Student: What surface does this antibody Fv cover on its target, a DUF4237 domain-containing protein from Clostridium? Here are the starting sequences.

Target: MDLTKGNRPIKPLRVGEVIDRFGRETGNYVSLKYPTVTYEERALPYVKNPNAYHQYEIIKPILGVEYGEIAEAFGQCGGGIQYILPKSLKYYLENGYIREIFN

Binder: VH: EVQLVESGGGLVQPGGSLRLSCAASGFTISNYVIHWVRKAPGKGLEWVARIEPSFGDTRYADSVKGRFTISADTSKNTAYLQMNSLRAEDTAVYYCSRSEPDNPFVLDYWGQGTLVTVSS VL: DIQMTQSPSSLSASVGDRVTITCRASQDDVGEVAWYQEKPGKAPKLLIYSTDILESGVPSRFSGSRSGTDFTLTISSLQPEDFATYYCQQLDLYSYTFGQGTKVEIK

Structure prediction before any mutation:
């Protein structure tokens, strides 16, 4: 297991991009829906829960977003790209930066 | 039962070093973010450092960068704070705490703290 | 960095009083906050996260709210176990700042 990943690059999320996550909107970790990142590639510590899946469209640019390759962890393979928002999804929802998409 | 137990505090002279330990039980530290937060006499809480043990990502407050190193030994379920070049203003009770990875700023469990005194 | 300034620094109150503590952010792009309770000789305890979400096991007399850059912790009817120091904390990737604390004392 690679425990030494650090110093992540920063990029903005642009209007029209779609982000998703398995977890509550009080969190900060997301993936880009296109390309798709599987639950196993995210290497998240919680058990897979399909009812916790949420997706959001970017309405206003979000600056200062860190990103990096997900390390292998928790019996999951890793390898996808994780994006870390400076603030929680709740903040960005409440302030009109993102809106939830329902299928 | 989730517990975090700090140890390693004590009296040290300015310029000296100490290593604090945070032994976790009731959860596996590689599944969480581990933090150090301190409270100096007569002052409020100050966040010091964090580590995500499974990803190796570390962050430090500007006041301690270059002097303190946070680390973890997942086989011992223990996090550490190596404190070098200690100064009088580092005198504080040091708490370790945890947060969930997907909510890494919310400190949901705290240890009892260990006192570090930096004095001649 | 966004600074969090709590007011008042201390207050005296009686059991049964409604108590309000304010945490003000220095910039209008502040995110969510958490609130912690600290009692002498004990570790801080999480009360509220994401501004208004009550942590499991915390009594419903505690609540959180926001108006612009002002975040408020309210205790609707103060109980003897609520005499403590309360801290707000900014929830932001680039800033882990706490307010300076508000001490709630027996009148």
């Amino acid at each position: 297991m690679d425990l030494t990943k650090g110093n992540r690059p920063i990029k903005p999320l642009r209007v029209g991009e779609v982000i998703d996550r398995f977890g509550r909107e009080t969190g900060n970790y997301v993936s880009l829906k296109y390309p798709t990142v599987t639950y196993e590639e995210r290497a998240l510590p919680y058990v897979k829960n399909p009812n916790a899946y949420h997706q959001y469209e970017i309405i206003k640019p979000i600056l200062g977003v860190e990103y990096g390759e997900i390390a292998e962890a928790f019996g999951q393979c890793g390898g996808g790209i994780q994006y870390i928002l400076p603030k929680s999804l709740k903040y960005y929802l409440e302030n009109g930066y993102i809106r939830e998409i329902f299928n | 039962e989730v517990q975090l137990v700090e140890s390693g505090g004590g009296l040290v002279q300015p310029g000296g070093s100490l290593r604090l330990s945070c032994a976790a039980s009731g959860f596996t530290i590689s599944n969480y973010v581990i933090h150090w937060v301190r409270k100096a006499p007569g002052k409020g809480l100050e966040w010091v450092a964090r580590i995500e043990p499974s990803f190796g990502d570390t962050r430090y407050a500007d006041s301690v960068k270059g002097r303190f190193t946070i680390s973890a030994d997942t086989s011992k379920n223990t996090a550490y704070l190596q404190m070098n070049s200690l100064r009088a203003e580092d005198t504080a009770v040091y708490y370790c705490s945890r947060s969930e990875p997907d909510n890494p700023f919310v400190l949901d469990y705290w240890g009892q703290g260990t006192l570090v005194t930096v004095s001649s | 960095d966004i600074q969090m300034t709590q007011s008042p620094s201390s207050l005296s109150a009686s059991v049964g009083d409604r108590v309000t503590i304010t945490c003000r952010a220095s910039q209008d792009d502040v995110g969510e906050v958490a609130w912690y309770q600290e009692k002498p000789g004990k570790a801080p305890k999480l009360l509220i996260y994401s501004t208004d979400i009550l942590e499991s096991g915390v009594p419903s007399r505690f609540s959180g709210s926001r108006s612009g850059t002002d975040f408020t912790l309210t205790i609707s009817s103060l109980q003897p176990e609520d005499f403590a120091t309360y801290y707000c904390q900014q929830l932001d990737l680039y800033s882990y700042t706490f307010g300076q604390g508000t001490k709630v004392e027996i009148k």

Tutor: It covers mostly loops, with some strand and helix. Basic R8, R21 and K87 and acidic E66 lie among uncharged residues such as N28, Y29, F74, I84 and P86. Numbering is sequential along each chain, and I mark binder residues VH or VL, leaving the target's unmarked. Every structure and outcome here is computed, and none is measured.

Student: Each variant is compared with the template, the best design so far. What comes of S to Y at position 30 and F to L at position 55 in VH?

Tutor: Computed binding is about unchanged, so the template stays. VH position 30, in CDR-H1, has no steady contact either way. In CDR-H2, VH F55 only grazes the target, while leucine packs against R8, with no evident benefit.

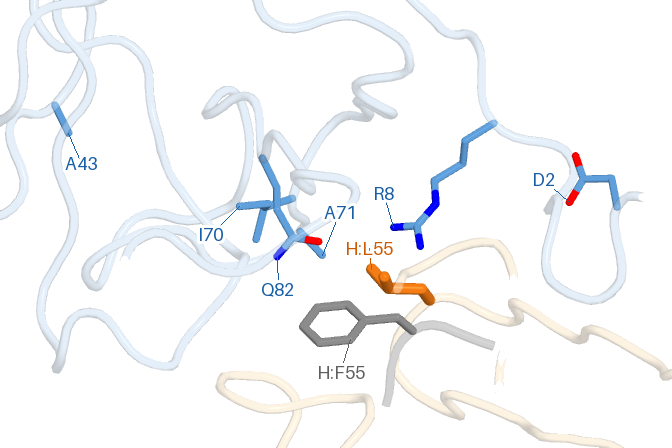
VH F to L at position 55 is shown with R8, I70 and A71, with the old side chain gray, the new one orange and target residues blue. Throughout, dashed lines are the polar contacts of just the one model drawn; a bond that most other predictions lack is treated as absent in the text.

Student: And D to S at position 102 in VH, with Y to M at position 49 in VL?

Tutor: They are expected to reduce affinity. VH D102, in CDR-H3, forms a salt bridge with R21, which serine cannot. The framework residue VL Y49 hydrogen-bonds to R24 through a hydroxyl that methionine lacks. Either loss could matter, but the variant has no reliable pose to inspect.

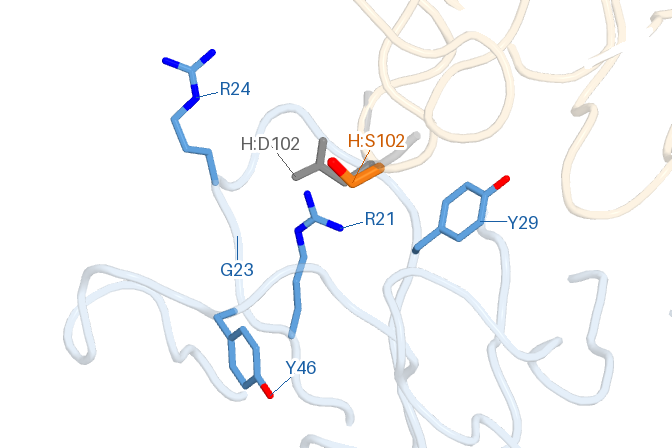
VH D to S at position 102 is shown with R21, R24 and Y29.

Student: What about R to S at position 59 and F to I at position 105 in VH?

Tutor: Computed binding goes down, and the pose is uncertain. VH R59, in CDR-H2, sits near the like charge of R8 but pairs with E66. VH F105, in CDR-H3, rests against N28. Losing the charge pair or the flat ring may be responsible.

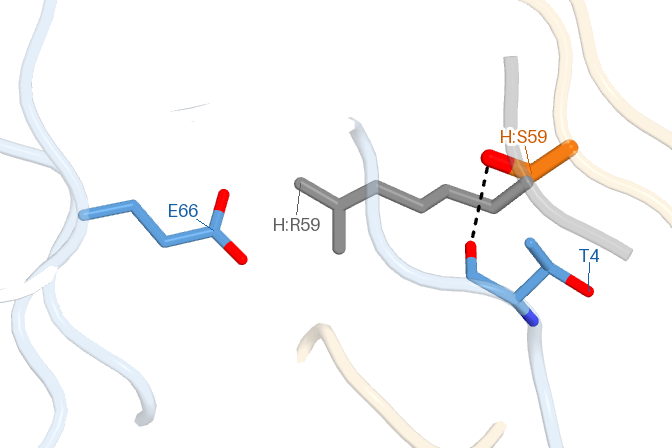
VH R to S at position 59 is shown with T4 and E66.

Student: Suppose we take F to V at position 105 in VH and D to K at position 29 in VL.

Tutor: Computed binding goes down sharply, with no trustworthy placement. Valine offers N28 less surface than phenylalanine does. VL D29, in CDR-L1, hydrogen-bonds to K87 through its backbone, and a lysine here might repel that positive residue.

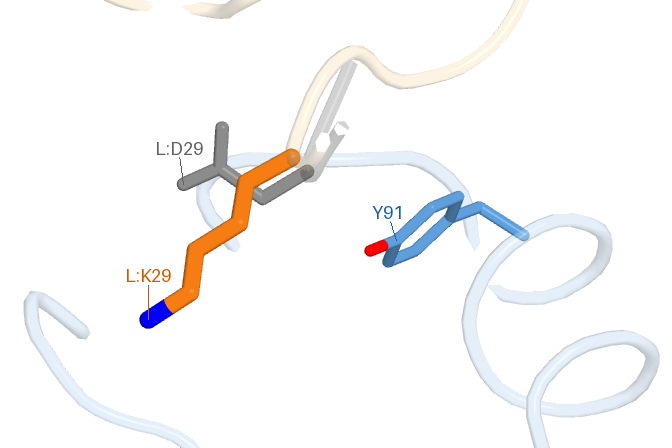
VL D to K at position 29 is shown with Y91, the variant laid onto the earlier pose.

Student: How do V to L at position 30 and L to P at position 93 in VL fare?

Tutor: They are expected to reduce affinity greatly. VL V30, in CDR-L1, just brushes K87 and Y91. VL L93, in CDR-L3, packs against E66, I84 and P86, and shares a backbone hydrogen bond with P86. Proline lacks an amide hydrogen and constrains the loop, making it a suspect, though the new pose is unresolved.

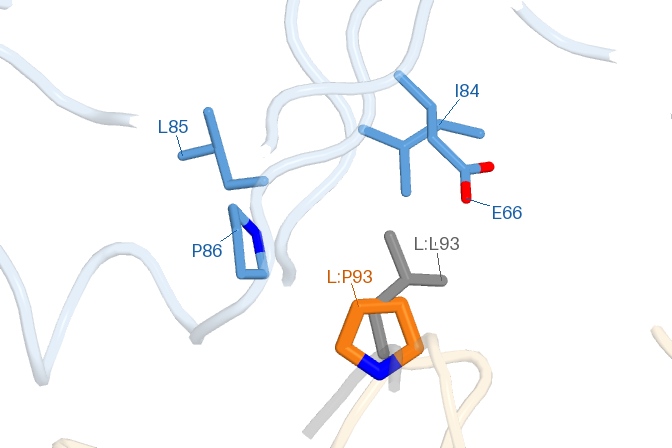
VL L to P at position 93 is shown with E66, I84 and P86.

Student: What about F to W at position 55 and F to Y at position 105 in VH?

Tutor: Computed binding holds about level, so neither is kept. VH W55 lies against R8 and G68. VH Y105 preserves the packing on N28 and adds hydrogen bonds to N28 and the P86 backbone. Those bonds may merely replace bonds to water.

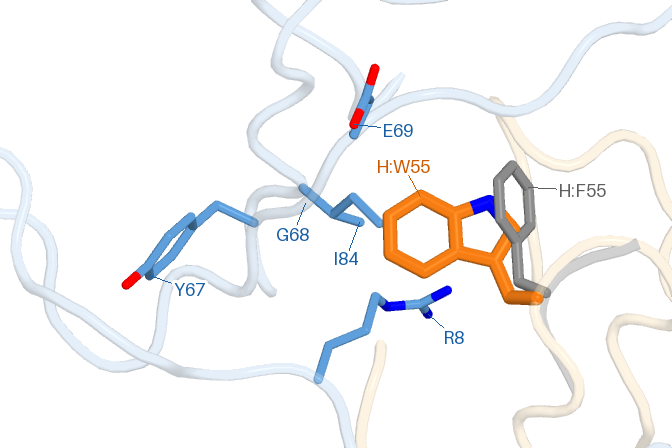
VH F to W at position 55 is shown with R8 and G68, the old binder laid onto the new pose.

Student: Now take E to D at position 52, G to D at position 56 and R to K at position 59 in VH.

Tutor: This CDR-H2 variant is expected to reduce affinity greatly. VH E52 reaches R8 and Y29, and VH R59 reaches E66. Their replacements keep the charges but are shorter. VH G56 has no steady contact, though aspartate could strain the loop. Without a dependable pose, the cause stays open.

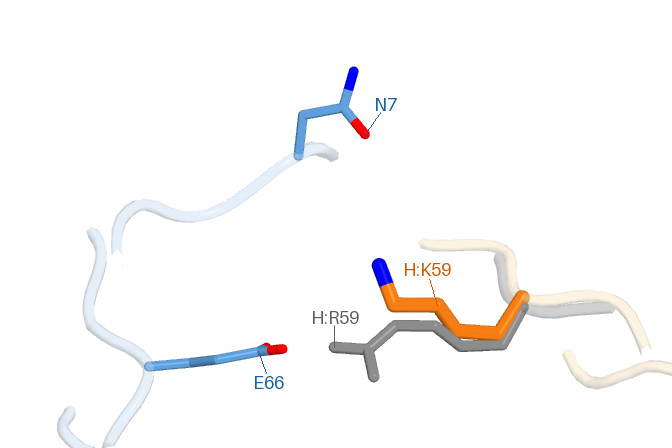
VH R to K at position 59 is shown with N7 and E66, the variant laid onto the earlier pose.

Student: And S to G at position 50 with I to P at position 53 in VL?

Tutor: Computed binding goes down. In CDR-L2, VL S50 packs against T26 and bonds to K90 through its backbone, while VL I53 skims T26. Glycine and proline could reshape this loop, but the variant cannot be placed with confidence.

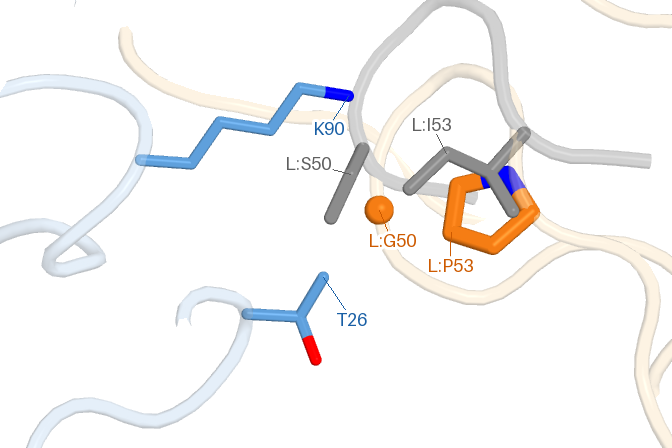
VL S to G at position 50 and I to P at position 53 are shown with T26 and K90.

Student: What follows from F to Y at position 55 in VH and D to A at position 52 in VL?

Tutor: Computed binding goes down steeply, leaving no clear pose. Alanine removes the salt bridge between VL D52, in CDR-L2, and K90. Since variants with leucine or tryptophan at VH position 55 hold level, I suspect that loss, although the tyrosine is not cleared.

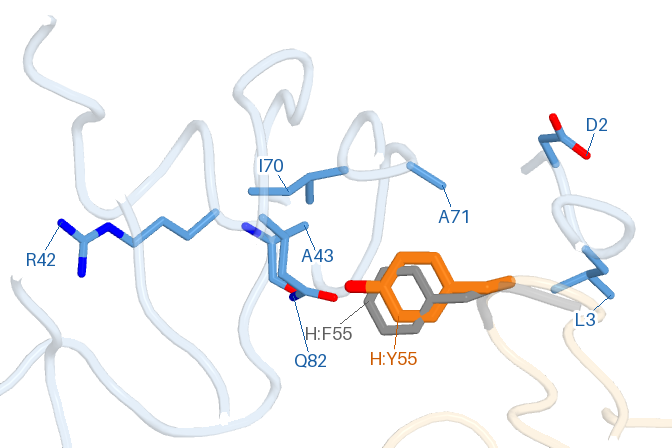
VH F to Y at position 55 is shown with I70 and A71, the variant laid onto the earlier pose.

Student: How about E to H at position 52 and G to S at position 56 in VH?

Tutor: Expected affinity hardly moves, and the template stands. VH H52 packs against Y29, giving up the glutamate's hydrogen bond there and its salt bridge with R8. VH S56 makes no lasting contact. That bridge therefore seems replaceable, perhaps because the ring packing compensates.

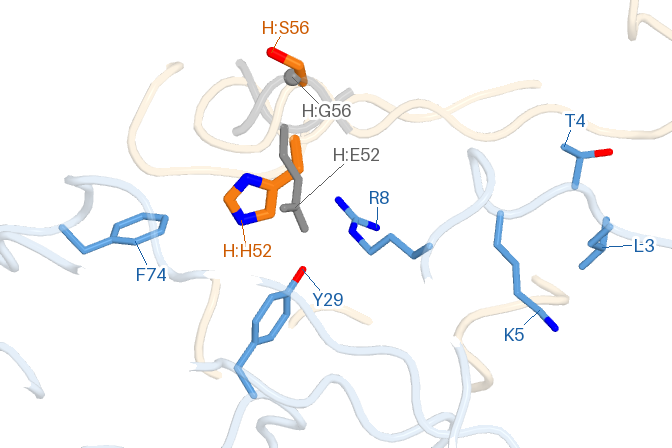
VH E to H at position 52 and G to S at position 56 are shown with R8 and Y29.

Student: Consider S to W at position 54 and F to D at position 55 in VH, plus V to Y at position 30 in VL.

Tutor: Together they are expected to reduce affinity. The original residues touch only lightly, VH S54 at A71, VH F55 around R8 and I70, and VL V30 at K87 and Y91. Added bulk or charge may fit poorly, but the pose is too uncertain to tell.

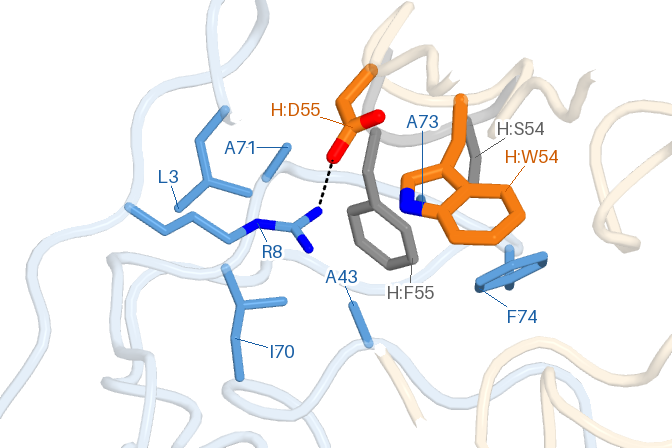
VH S to W at position 54 and F to D at position 55 are shown with R8, I70 and A71.

Student: What about P to L at position 101 in VH and I to E at position 53 in VL?

Tutor: Computed binding goes up, and this becomes the template. In CDR-H3, VH L101 brushes N28 as well as the Y29 that proline touches. VL E53 grazes R24 as well as T26, and its charge may suit the arginine. Yet VH N31 loses its packing on F74, and VH E52 its bond to Y29, so the contacts do not really explain the gain.

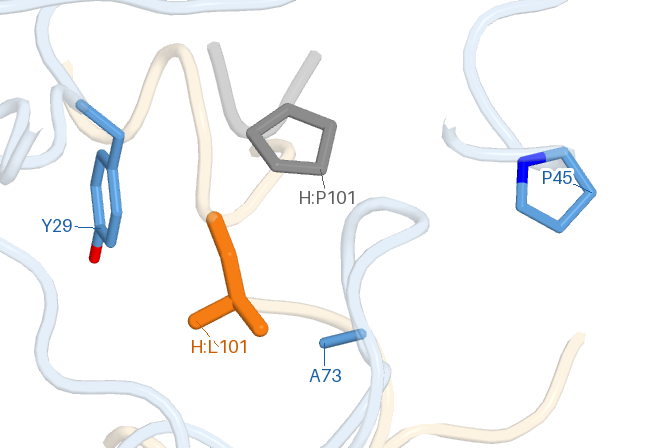
VH P to L at position 101 is shown with Y29, P45 and A73.

Student: And F to M at position 55, D to S at position 57 and N to G at position 103 in VH?

Tutor: These are expected to enhance affinity, and all enter the template. The pose shifts. VH F55 by now packs on I70 and A71, whereas methionine lies against G6 and R8. Serine at VH position 57, in CDR-H2, gives up bonds to N7 and R8 but removes a negative charge near E66. In CDR-H3, VH G103 gains a backbone hydrogen bond to N28, which asparagine only skims. VH R50 and VH R59 also end up clear of R8. Less repulsion and a closer fit may both help, but no single mutation can take the credit.

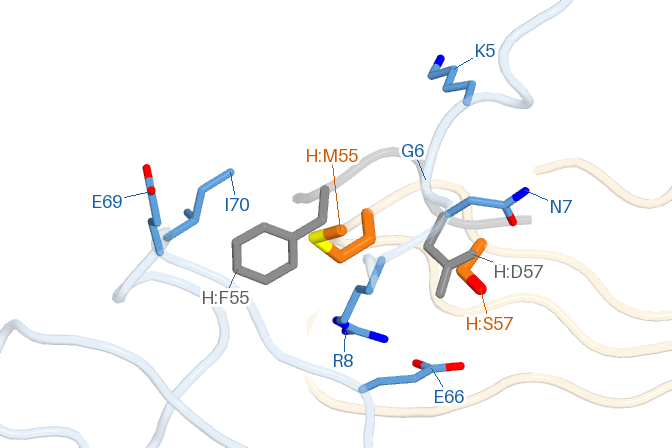
VH F to M at position 55 and D to S at position 57 are shown with G6, R8 and E66.

Student: What do V to L at position 30, L to S at position 93 and Y to H at position 94 do in VL?

Tutor: Computed binding goes down a long way, with no credible pose. In CDR-L3, VL Y94 bonds to the G64 backbone and joins VL L93 against P86. Smaller, more polar side chains probably cover that patch poorly. However, both variants that change VL L93 also carry VL L30, which could contribute.

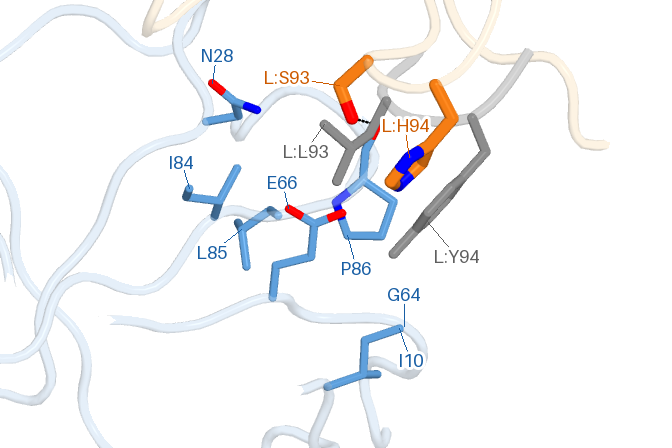
VL L to S at position 93 and Y to H at position 94 are shown with G64, I84 and P86.

Student: Take F to R at position 105 in VH, with D to E at position 29 and Y to F at position 49 in VL.

Tutor: The combination is expected to reduce affinity. VH F105 now packs against N28, K87 and S88. Arginine keeps only the N28 packing, adding hydrogen bonds to N28 and the backbones of L85 and P86. VL E29 retains the bond to K87, and VL F49 loses a faint contact with R24. Lost ring packing, or a positive charge near K87, may outweigh the new bonds.

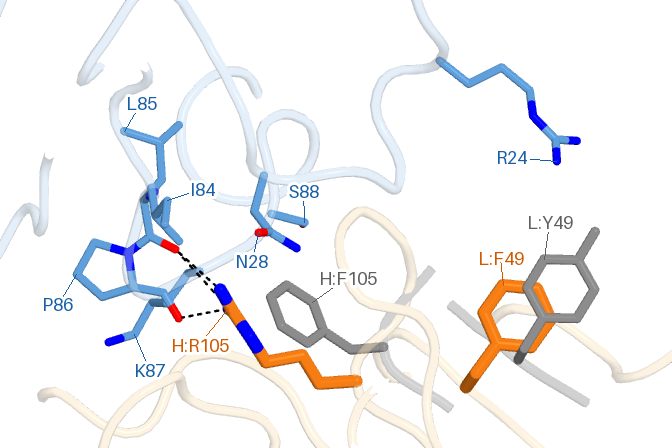
VH F to R at position 105 and VL Y to F at position 49 are shown with R24, N28 and K87.

Student: And T to H at position 58 with S to G at position 99 in VH?

Tutor: Computed binding goes up, so both join the template. In CDR-H2, VH H58 lightly touches G6 and N7, where threonine has no steady contact. VH position 99, in CDR-H3, has none before or after. Such slight contacts leave the gain unexplained.

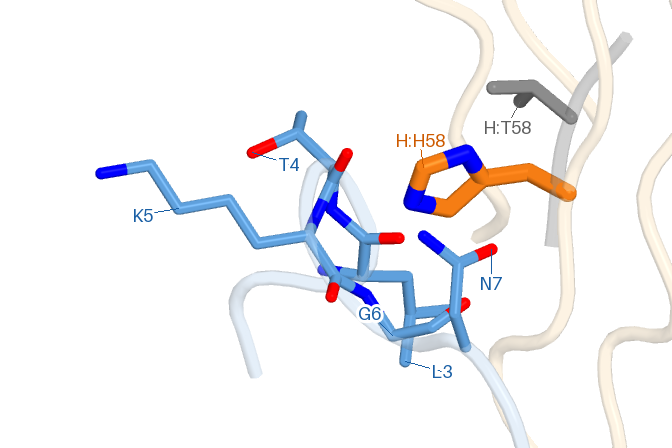
VH T to H at position 58 is shown with G6 and N7.

Student: What about D to E at position 29 and G to T at position 31 in VL?

Tutor: They are expected to reduce affinity greatly, and no firm pose emerges. Both CDR-L1 positions lie by K87. Glutamate preserves the backbone bond in the earlier variant, so threonine crowding the space at VL G31 is plausible, though unproven.

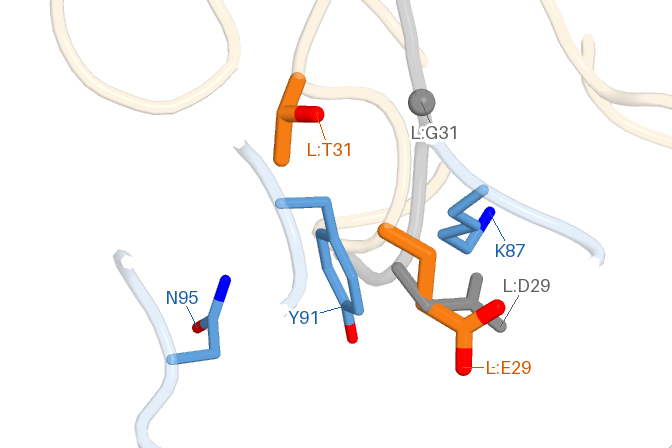
VL D to E at position 29 and G to T at position 31 are shown with K87 and Y91.

Student: Which design is best overall?

Tutor: The one carrying VH M55, S57, H58, G99, L101 and G103, plus VL E53. Its computed binding is far above the start's, with moderate confidence in the interface.

Final binder: VH: EVQLVESGGGLVQPGGSLRLSCAASGFTISNYVIHWVRKAPGKGLEWVARIEPSMGSHRYADSVKGRFTISADTSKNTAYLQMNSLRAEDTAVYYCSRGELDGPFVLDYWGQGTLVTVSS VL: DIQMTQSPSSLSASVGDRVTITCRASQDDVGEVAWYQEKPGKAPKLLIYSTDELESGVPSRFSGSRSGTDFTLTISSLQPEDFATYYCQQLDLYSYTFGQGTKVEIK

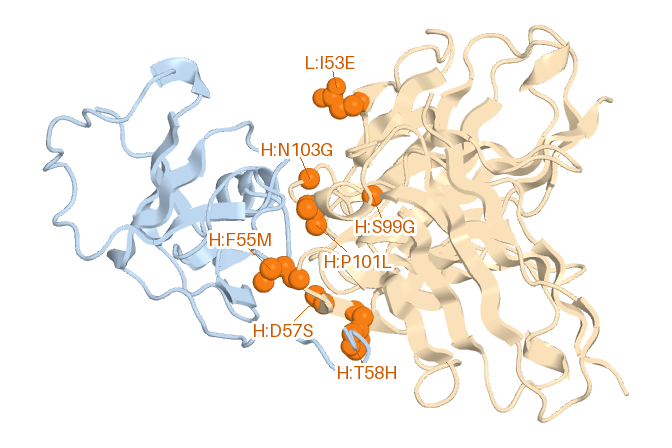
The final complex shows the target in pale blue, the binder in pale orange and changed side chains as orange spheres.

Student: So what does this target want from a binder?

Tutor: The predictions favor complementary charges around well-packed nonpolar side chains. Acidic VH D102, VL D92 and VH E52 meet R21, K87 and R8, though the last pairing seems replaceable, and the long, basic VH R59 meets E66. VL L93 and VL Y94 cover the patch around P86, an aromatic ring at VH position 105 suits N28, and VH L101 ends up against F74. VH position 55 accepts several hydrophobic side chains, while small residues at VH positions 57, 99 and 103 accompany gains.

The predictions disfavor shrinking the packing residues, removing the charges at VH D102 or VH R59, adding positive charge near K87 and enlarging VL positions 30 and 31. Because the mutations come in groups, each of these preferences remains an inference.